Engineer: The target is a bacterial DUF1667 domain-containing protein, and the site is a patch of strands and neighbouring loops. The binder is a nanobody, and numbering is sequential along each chain.

Target sequence: MKKHEMICIVCPMSCHLEVDLDDQGQVLNVAGNACNRGDVYARKELTNPTRMLTSTVKILGAMYERLPVITSSDIPKGMMFEVMKALAHVEVVAPIKMNEVIIKNVCGLDVDIIASRSMERTH

Starting nanobody: EVQLVESGGRLVRTGGSLRLSCAASGFTSSIQTMGWFRQAPGKEREVVAAILVDSDPTWHADFVKGRFTISRDNAKNTVYLQMNSLKPEDTAVYYCAASQSRVLTIRGSNYDYWGQGTQVTVSS

Co-folded model of the target and the binder:
């Protein structure tokens, strides 16, 4: 059994949490939370964290050589490397409008990669 | 399911012209981008040209600019590659490809559907 300390960031109370984990990384107990949201937060963060991903892809024919992109929603934190690998192989041609889908269902996730700004064709 | 069928590949002399066609069938409403790729013996597949089927922006690789032109028919189910001033180094299998991407993409890994290929041979 491992003990892990963390701060709940769900509300201004900033509860100091103690989380008990088994040898498999499963959450056995959460203490120190003033409300159920602290328990949910600790379990999610330690077992299945998600994040938005922002990055760039190569673009031709625009003023700049890289097009900013973002995920359409959060992705599992453990998938971030795979998504970044997929983006390294993307090359698009201007013009591109903000929110245009660059990759649909990236890495098999129910998440798209979209342009986070427009870029006009200059050449 | 989308099916792409290329046609028009044949033997032609240096300096000649050829037009390739690619007919799309099946669930074609999902297709937004189409392109031509080629692969010569012993070389990696490379992009030749691409087109957005709904809005007509096109892109051509530098090695074919001024010689090849991608276009499409009014129904947007067929794309063409007009090849002029052909050179022996243009000898390759030419593939039609289609993507659900709403942007012009020029990497093969971004294309979802592929045709069987059509052989173009340019003799000296």
């Amino acid at each position: 059994m491992k003990k892990h300390e963390m701060i709940c960031i769900v509300c201004p109370m900033s509860c100091h949490l103690e989380v008990d984990l088994d040898d498999q990384g499963q959450v056995l107990n959460v203490a120190g939370n003033a409300c159920n949201r602290g328990d949910v937060y600790a379990r999610k963060e330690l077992t299945n964290p998600t994040r938005m991903l922002t990055s760039t892809v190569k673009i031709l024919g625009a003023m700049y050589e890289r097009l900013p992109v973002i995920t359409s929603s959060d992705i599992p934190k453990g998938m971030m490397f795979e998504v970044m690998k997929a983006l390294a192989h993307v090359e698009v041609v201007a013009p591109i409008k903000m929110n245009e889908v660059i990759i649909k269902n990236v890495c098999g996730l129910d998440v798209d990669i979209i342009a986070s700004r427009s870029m006009e064709r200059t050449h | 399911e989308v099916q792409l069928v290329e046609s028009g590949g044949r033997l032609v002399r240096t300096g000649g012209s050829l037009r390739l066609s690619c007919a799309a069938s099946g669930f074609t409403s999902s297709i937004q981008t189409m392109g031509w790729f080629r692969q010569a013996p012993g070389k990696e597949r490379e992009v030749v040209a691409a087109i957005l089927v709904d809005s007509d922006p096109t892109w051509h690789a530098d090695f074919v600019k001024g010689r090849f032109t991608i276009s499409r028919d009014n129904a947007k189910n067929t794309v063409y590659l007009q090849m002029n001033s052909l050179k022996p180094e243009d000898t390759a299998v030419y593939y039609c490809a289609a993507s659900q991407s709403r942007v012009l993409t020029i990497r093969g890994s971004n294309y979802d559907y592929w045709g069987q290929g059509t052989q173009v041979t340019v003799s000296s």

How do they meet?

Analyst: All structures and binding outcomes here are computed predictions, not measurements. The target offers L60, E91, V92, V93, I102 and I103 in strands, and H89, V90, I96, E100, V101 and R121 in loops. The binder's CDR3 lies along one strand, with L104 and I106 forming backbone hydrogen bonds to target V93 and E91, and V103 and R107 packing on either side. In CDR2, T58 makes a backbone hydrogen bond to target R121, and W59 rests against target L60 and V93.

Engineer: The first trial is T105F, in CDR3, where threonine only grazes target E91 and V92. What happens?

Analyst: Computed binding goes up sharply. F105 settles against target V90, V92 and I102, although binder W59 loses target L60 and binder V103 loses target E100. The ring probably covers a hydrophobic patch that threonine is too small to fill. This design becomes the incumbent, the best so far and the base for the next replacement.

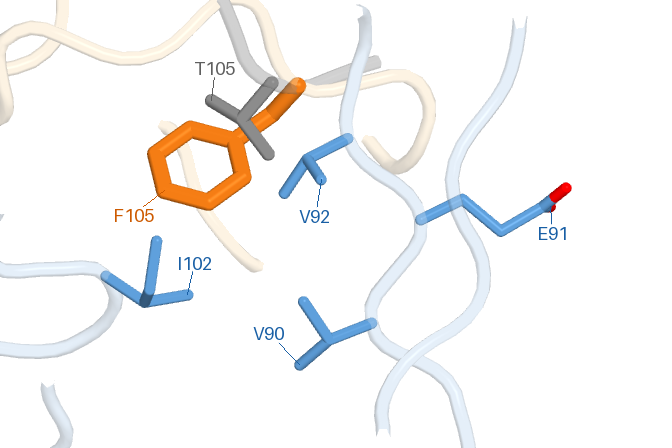
T105F with target V90, E91, V92 and I102, showing the old side chain in gray, the new one in orange and target residues in blue. Each close-up shows one of several predicted models, with close polar atoms joined by dashes; the text goes by what most predictions agree on, which may be fewer bonds.

Engineer: Next door, binder L104 lies against target V93 and pairs with its backbone. What about L104W?

Analyst: Predicted binding is greatly reduced, and leucine stays. No reliable pose emerges, so the cause is uncertain, but tryptophan may be too bulky for a position where the backbones come so close.

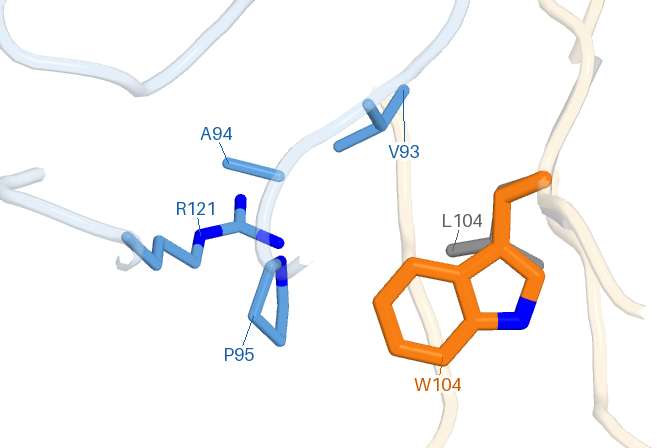
L104W with target V93, A94, P95 and R121.

Engineer: Binder I106 contacts target L60, E91 and V93, with a backbone bond to E91. How does I106H fare?

Analyst: It is predicted to weaken binding severely, so the incumbent stands. The variant cannot be placed with confidence. A rigid imidazole ring may fit poorly beside the paired backbones.

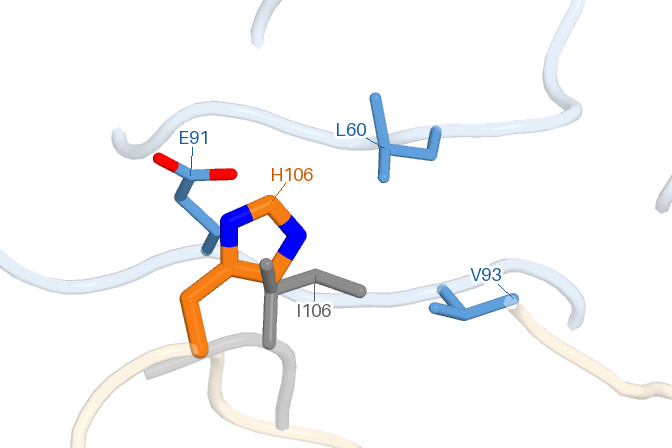
I106H beside target L60, E91 and V93.

Engineer: S109E changes a CDR3 serine that has no stable contact with the target. Does it matter?

Analyst: Predicted binding is improved, and S109E joins T105F in the incumbent. The glutamate finds no lasting partner on the target either, and a salt bridge from binder R107 to target E91 is lost. The contacts do not explain this gain.

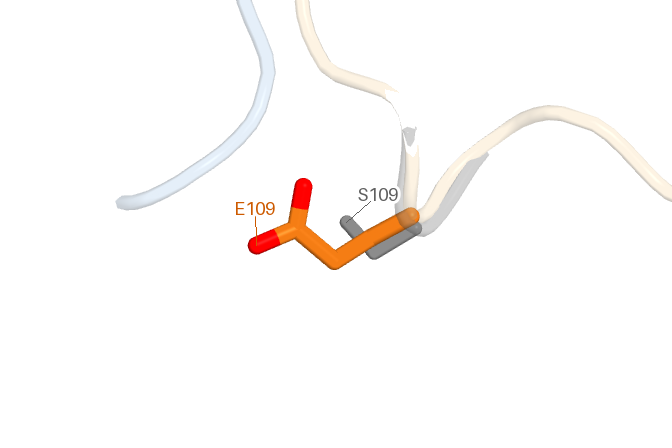
S109E, with no target residue near enough to draw.

Engineer: Binder R102, also in CDR3, only brushes target E100. What does R102H do?

Analyst: Computed binding goes down steeply, and arginine is kept. Histidine does form a hydrogen bond to target E100, so a new bond is no guarantee of a better design. Arginine's positive charge may be worth more near that glutamate, even with little direct contact.

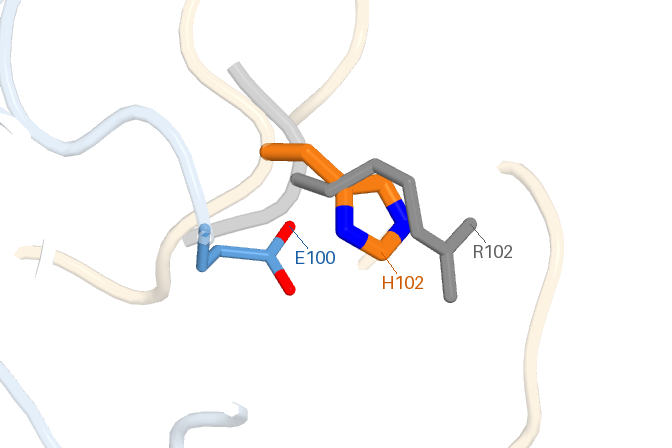
R102H with target E100.

Engineer: Binder F105 now sits against target V90, V92, I102 and I103. And with F105M?

Analyst: Predicted binding is much reduced, so phenylalanine remains. Of that patch, methionine keeps only V92, and binder I106 loses target V93. Elsewhere, binder S101 and R102 gain hydrogen bonds to the backbones of target I102 and V101, and binder N110 meets target V90. These apparently cannot make up for the broad coverage of the ring.

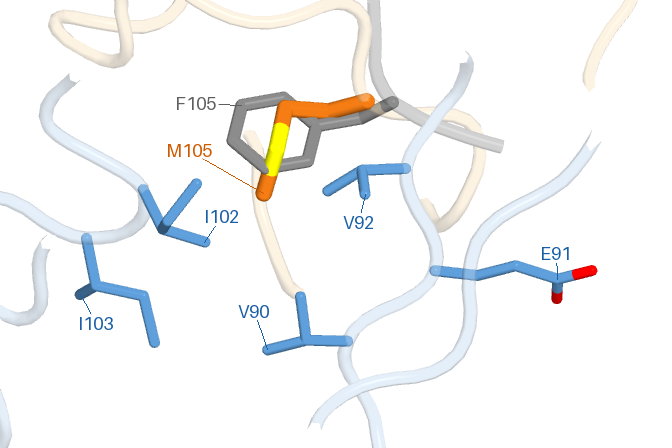
F105M among target V90, E91, V92, I102 and I103.

Engineer: Consider L104I+I106T. Binder L104 touches target V93, I106 touches target L60, E91 and V93, and both make backbone bonds to the strand.

Analyst: The pair is predicted to strengthen binding greatly, and both replacements enter the incumbent. I104 keeps leucine's contacts. T106 gives up isoleucine's packing but retains the backbone bond and adds a hydrogen bond to target E91. Both new residues are beta-branched, which tends to suit an extended strand, and the hydroxyl plausibly suits the glutamate. This trial cannot divide the credit between them.

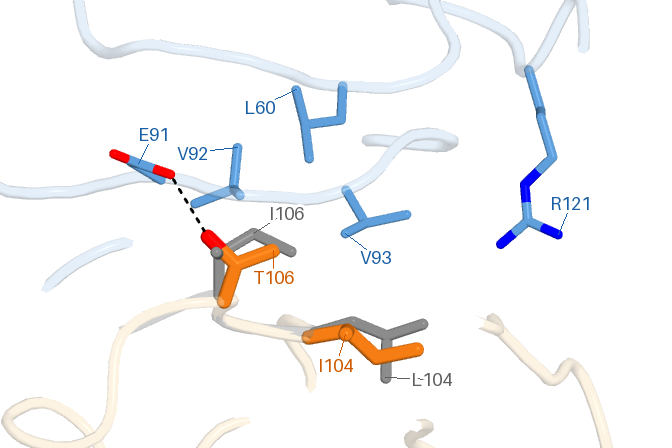
L104I+I106T with target L60, E91, V92, V93 and R121.

Engineer: In CDR3, S101 skims target V101 and I102, while E109 now skims target H89. What comes of S101G+E109S?

Analyst: Computed binding goes down, and neither is carried forward. Neither new residue holds a steady contact. Binder R102 gains a salt bridge to target E100, and packing against target E91 passes from binder R107 to T106. Undoing the earlier S109E gain may contribute, as may a looser loop with glycine, but the effects are not separated.

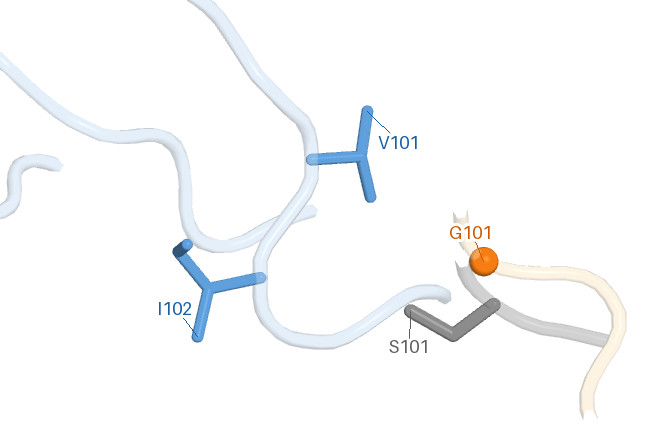
S101G near target V101 and I102.

Engineer: What about R102L+R107Y? Binder R102 lightly touches target E100, and R107 lies against target E91, with their salt bridge present in this incumbent.

Analyst: Predicted binding is heavily reduced, so both arginines stay. There is no dependable pose to inspect. Removing positive charge beside the target's glutamates is a plausible cause, though either replacement could be responsible.

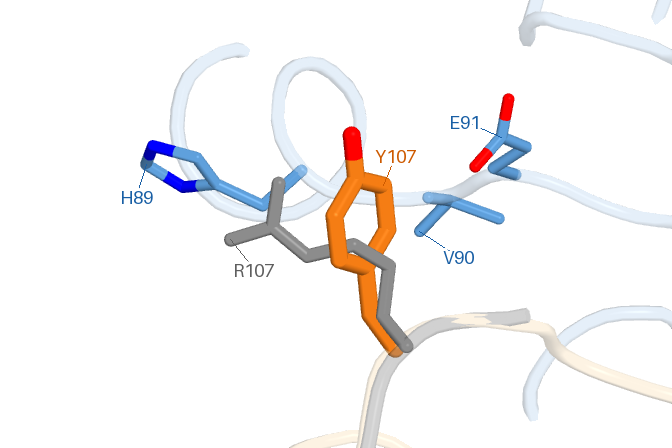
R107Y with target H89, V90 and E91.

Engineer: W59E+V103F spans CDR2 and CDR3. Binder W59 rests on target V93, and V103 nestles among target V92, I96, E100 and I102. What is the result?

Analyst: Computed binding goes down a long way, and the incumbent holds. The arrangement of the complex is uncertain. Glutamate would put a charge against a hydrophobic valine, and phenylalanine could crowd the space that binder V103 fills, but neither can be blamed individually.

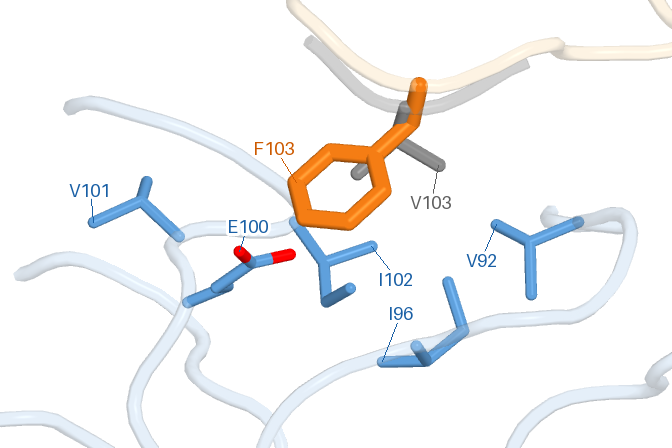
V103F among target V92, I96, E100, V101 and I102.

Engineer: Binder I104 packs and pairs with target V93, and T106 hydrogen-bonds to target E91. How does I104L+T106D compare?

Analyst: It is predicted to weaken binding markedly and is set aside. With no trustworthy pose, one can only infer that aspartate may repel target E91. The return to leucine could also play a part.

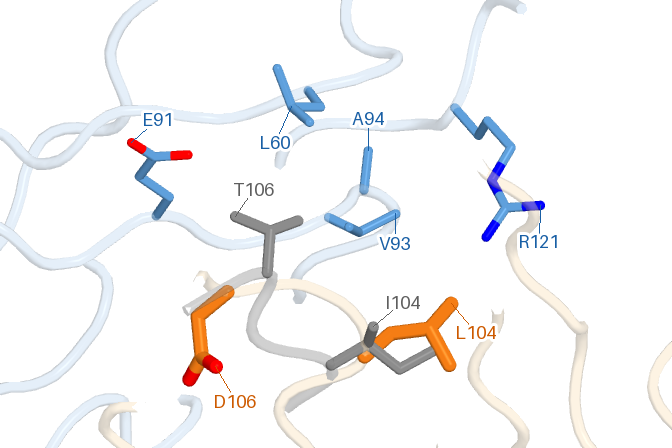
I104L+T106D laid onto the earlier design's pose, with target L60, E91, V93, A94 and R121.

Engineer: And I104Y alone, replacing that same isoleucine against target V93?

Analyst: Predicted binding is drastically reduced, and isoleucine stays. This variant also lacks a convincing placement. Together with L104W, it suggests that the position takes a moderate aliphatic side chain but has trouble housing a large aromatic one.

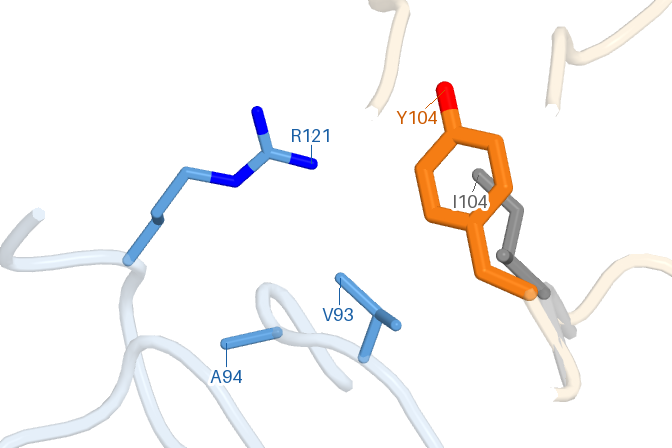
I104Y laid onto the earlier design's pose, with target V93, A94 and R121.

Engineer: T106K puts lysine where threonine hydrogen-bonds to target E91. Which way does it go?

Analyst: Computed binding goes down sharply, so threonine is retained. No clear binding mode appears, despite lysine's charge being opposite to the glutamate's. Histidine, aspartate and lysine here all occur in poorly ranked variants, while isoleucine and threonine support backbone pairing, so a compact, beta-branched shape may matter more than charge.

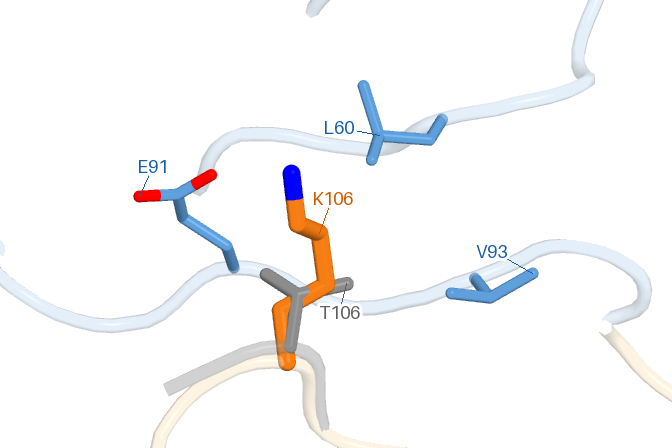
T106K beside target L60, E91 and V93.

Engineer: What does R102P do, given the arginine's faint contact with target E100?

Analyst: It is predicted to weaken binding, and the incumbent remains. Proline makes only glancing contact with target E100 and V101. Lost positive charge would fit the histidine and leucine variants too, and proline may additionally constrain the loop.

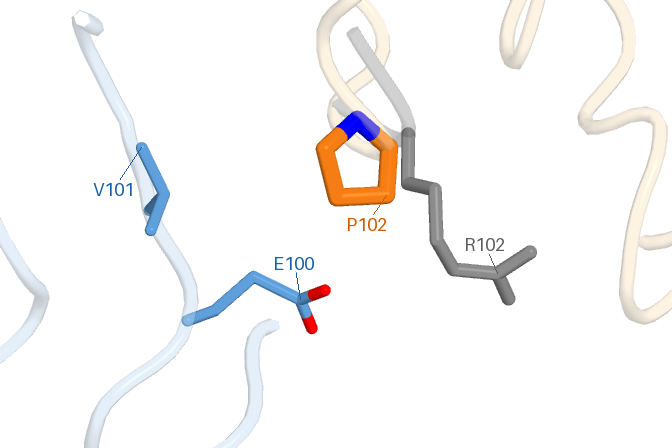
R102P near target E100 and V101.

Engineer: Binder R107 packs against target E91 and forms a salt bridge with it. What happens with R107Q?

Analyst: Predicted binding is essentially unchanged, so the incumbent keeps arginine. Glutamine just brushes target H89 and E91, while binder T106 gains packing against E91. The salt bridge appears dispensable, consistent with its loss in the S109E trial.

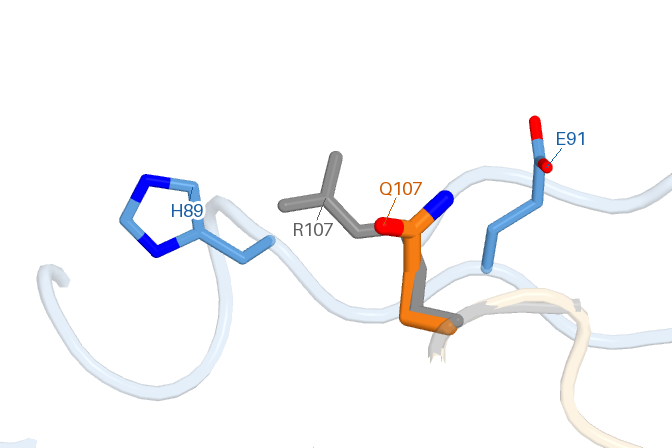
R107Q with target H89 and E91.

Engineer: I104L+R107L changes both the isoleucine on target V93 and the arginine bridging to target E91. How does it fare?

Analyst: Computed binding goes down substantially, and the pair is not adopted. L104 preserves the backbone bond and packing with target V93. L107 lies against target H89 and E91 without a salt bridge. A nonpolar side chain may suit those polar neighbours poorly, but this trial alone cannot assign the loss.

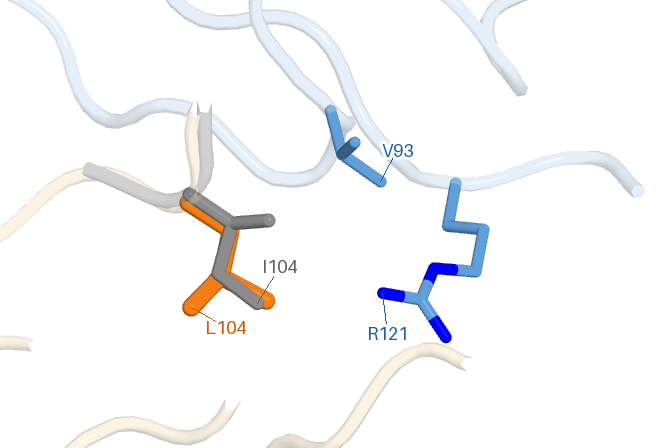
I104L with target V93 and R121.

Engineer: And R107L by itself, replacing the arginine at target E91 while binder I104 stays?

Analyst: Predicted binding is again greatly reduced, and the incumbent stands. This time the pose is unresolved. R107L is enough for a large loss, so the preceding trial says little about I104L. Since glutamine is tolerated here, polarity probably matters more than positive charge.

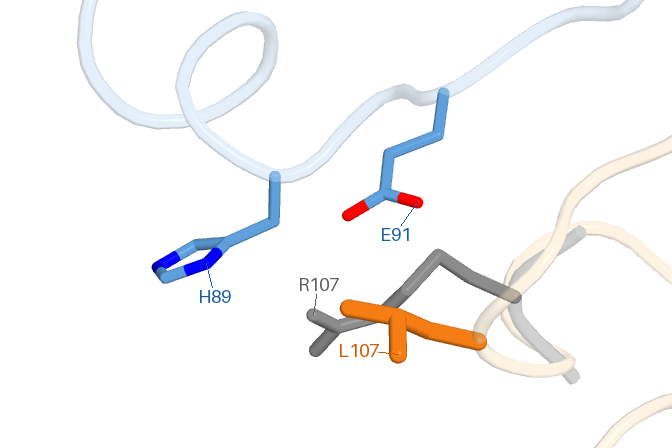
R107L laid onto the earlier design's pose, with target H89 and E91.

Engineer: Which design is best overall?

Analyst: The incumbent carrying L104I+T105F+I106T+S109E. Its predicted binding is greatly improved over the start, and its interface is modelled with confidence.

Final nanobody: EVQLVESGGRLVRTGGSLRLSCAASGFTSSIQTMGWFRQAPGKEREVVAAILVDSDPTWHADFVKGRFTISRDNAKNTVYLQMNSLKPEDTAVYYCAASQSRVIFTRGENYDYWGQGTQVTVSS

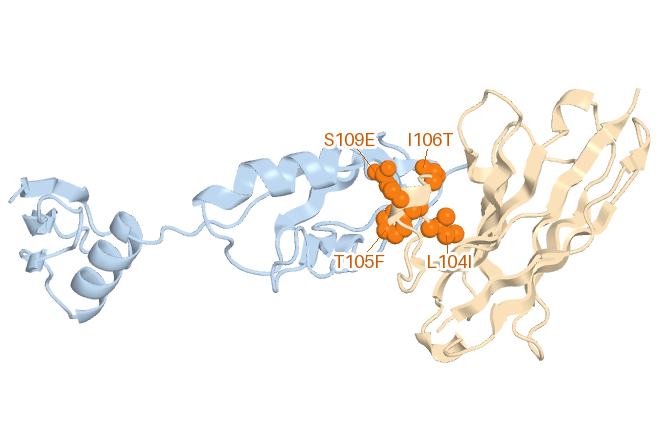
The whole final complex, with the target in pale blue, the binder in pale orange and the side chains that differ from the start as orange spheres.

Engineer: What does this target want from a binder?

Analyst: The predictions favor a CDR3 that pairs its backbone with target V93 and E91 through positions 104 and 106, best served here by isoleucine and threonine together. Between them, they favor phenylalanine at 105 to cover target V90, V92, I102 and I103. Binder V103 and W59 add hydrophobic packing and T58 bonds to target R121, though none of these is varied alone.

Around that core, the preferred binder residues are arginine at 102, a polar side chain such as arginine or glutamine at 107, and, for unclear reasons, glutamate at 109. The predictions argue against large aromatics at 104, methionine or threonine at 105, histidine or lysine at 106, histidine or proline at 102, and leucine at 107. W59E, S101G, R102L, V103F, T106D and R107Y also warrant caution, although the evidence against them comes only from paired replacements.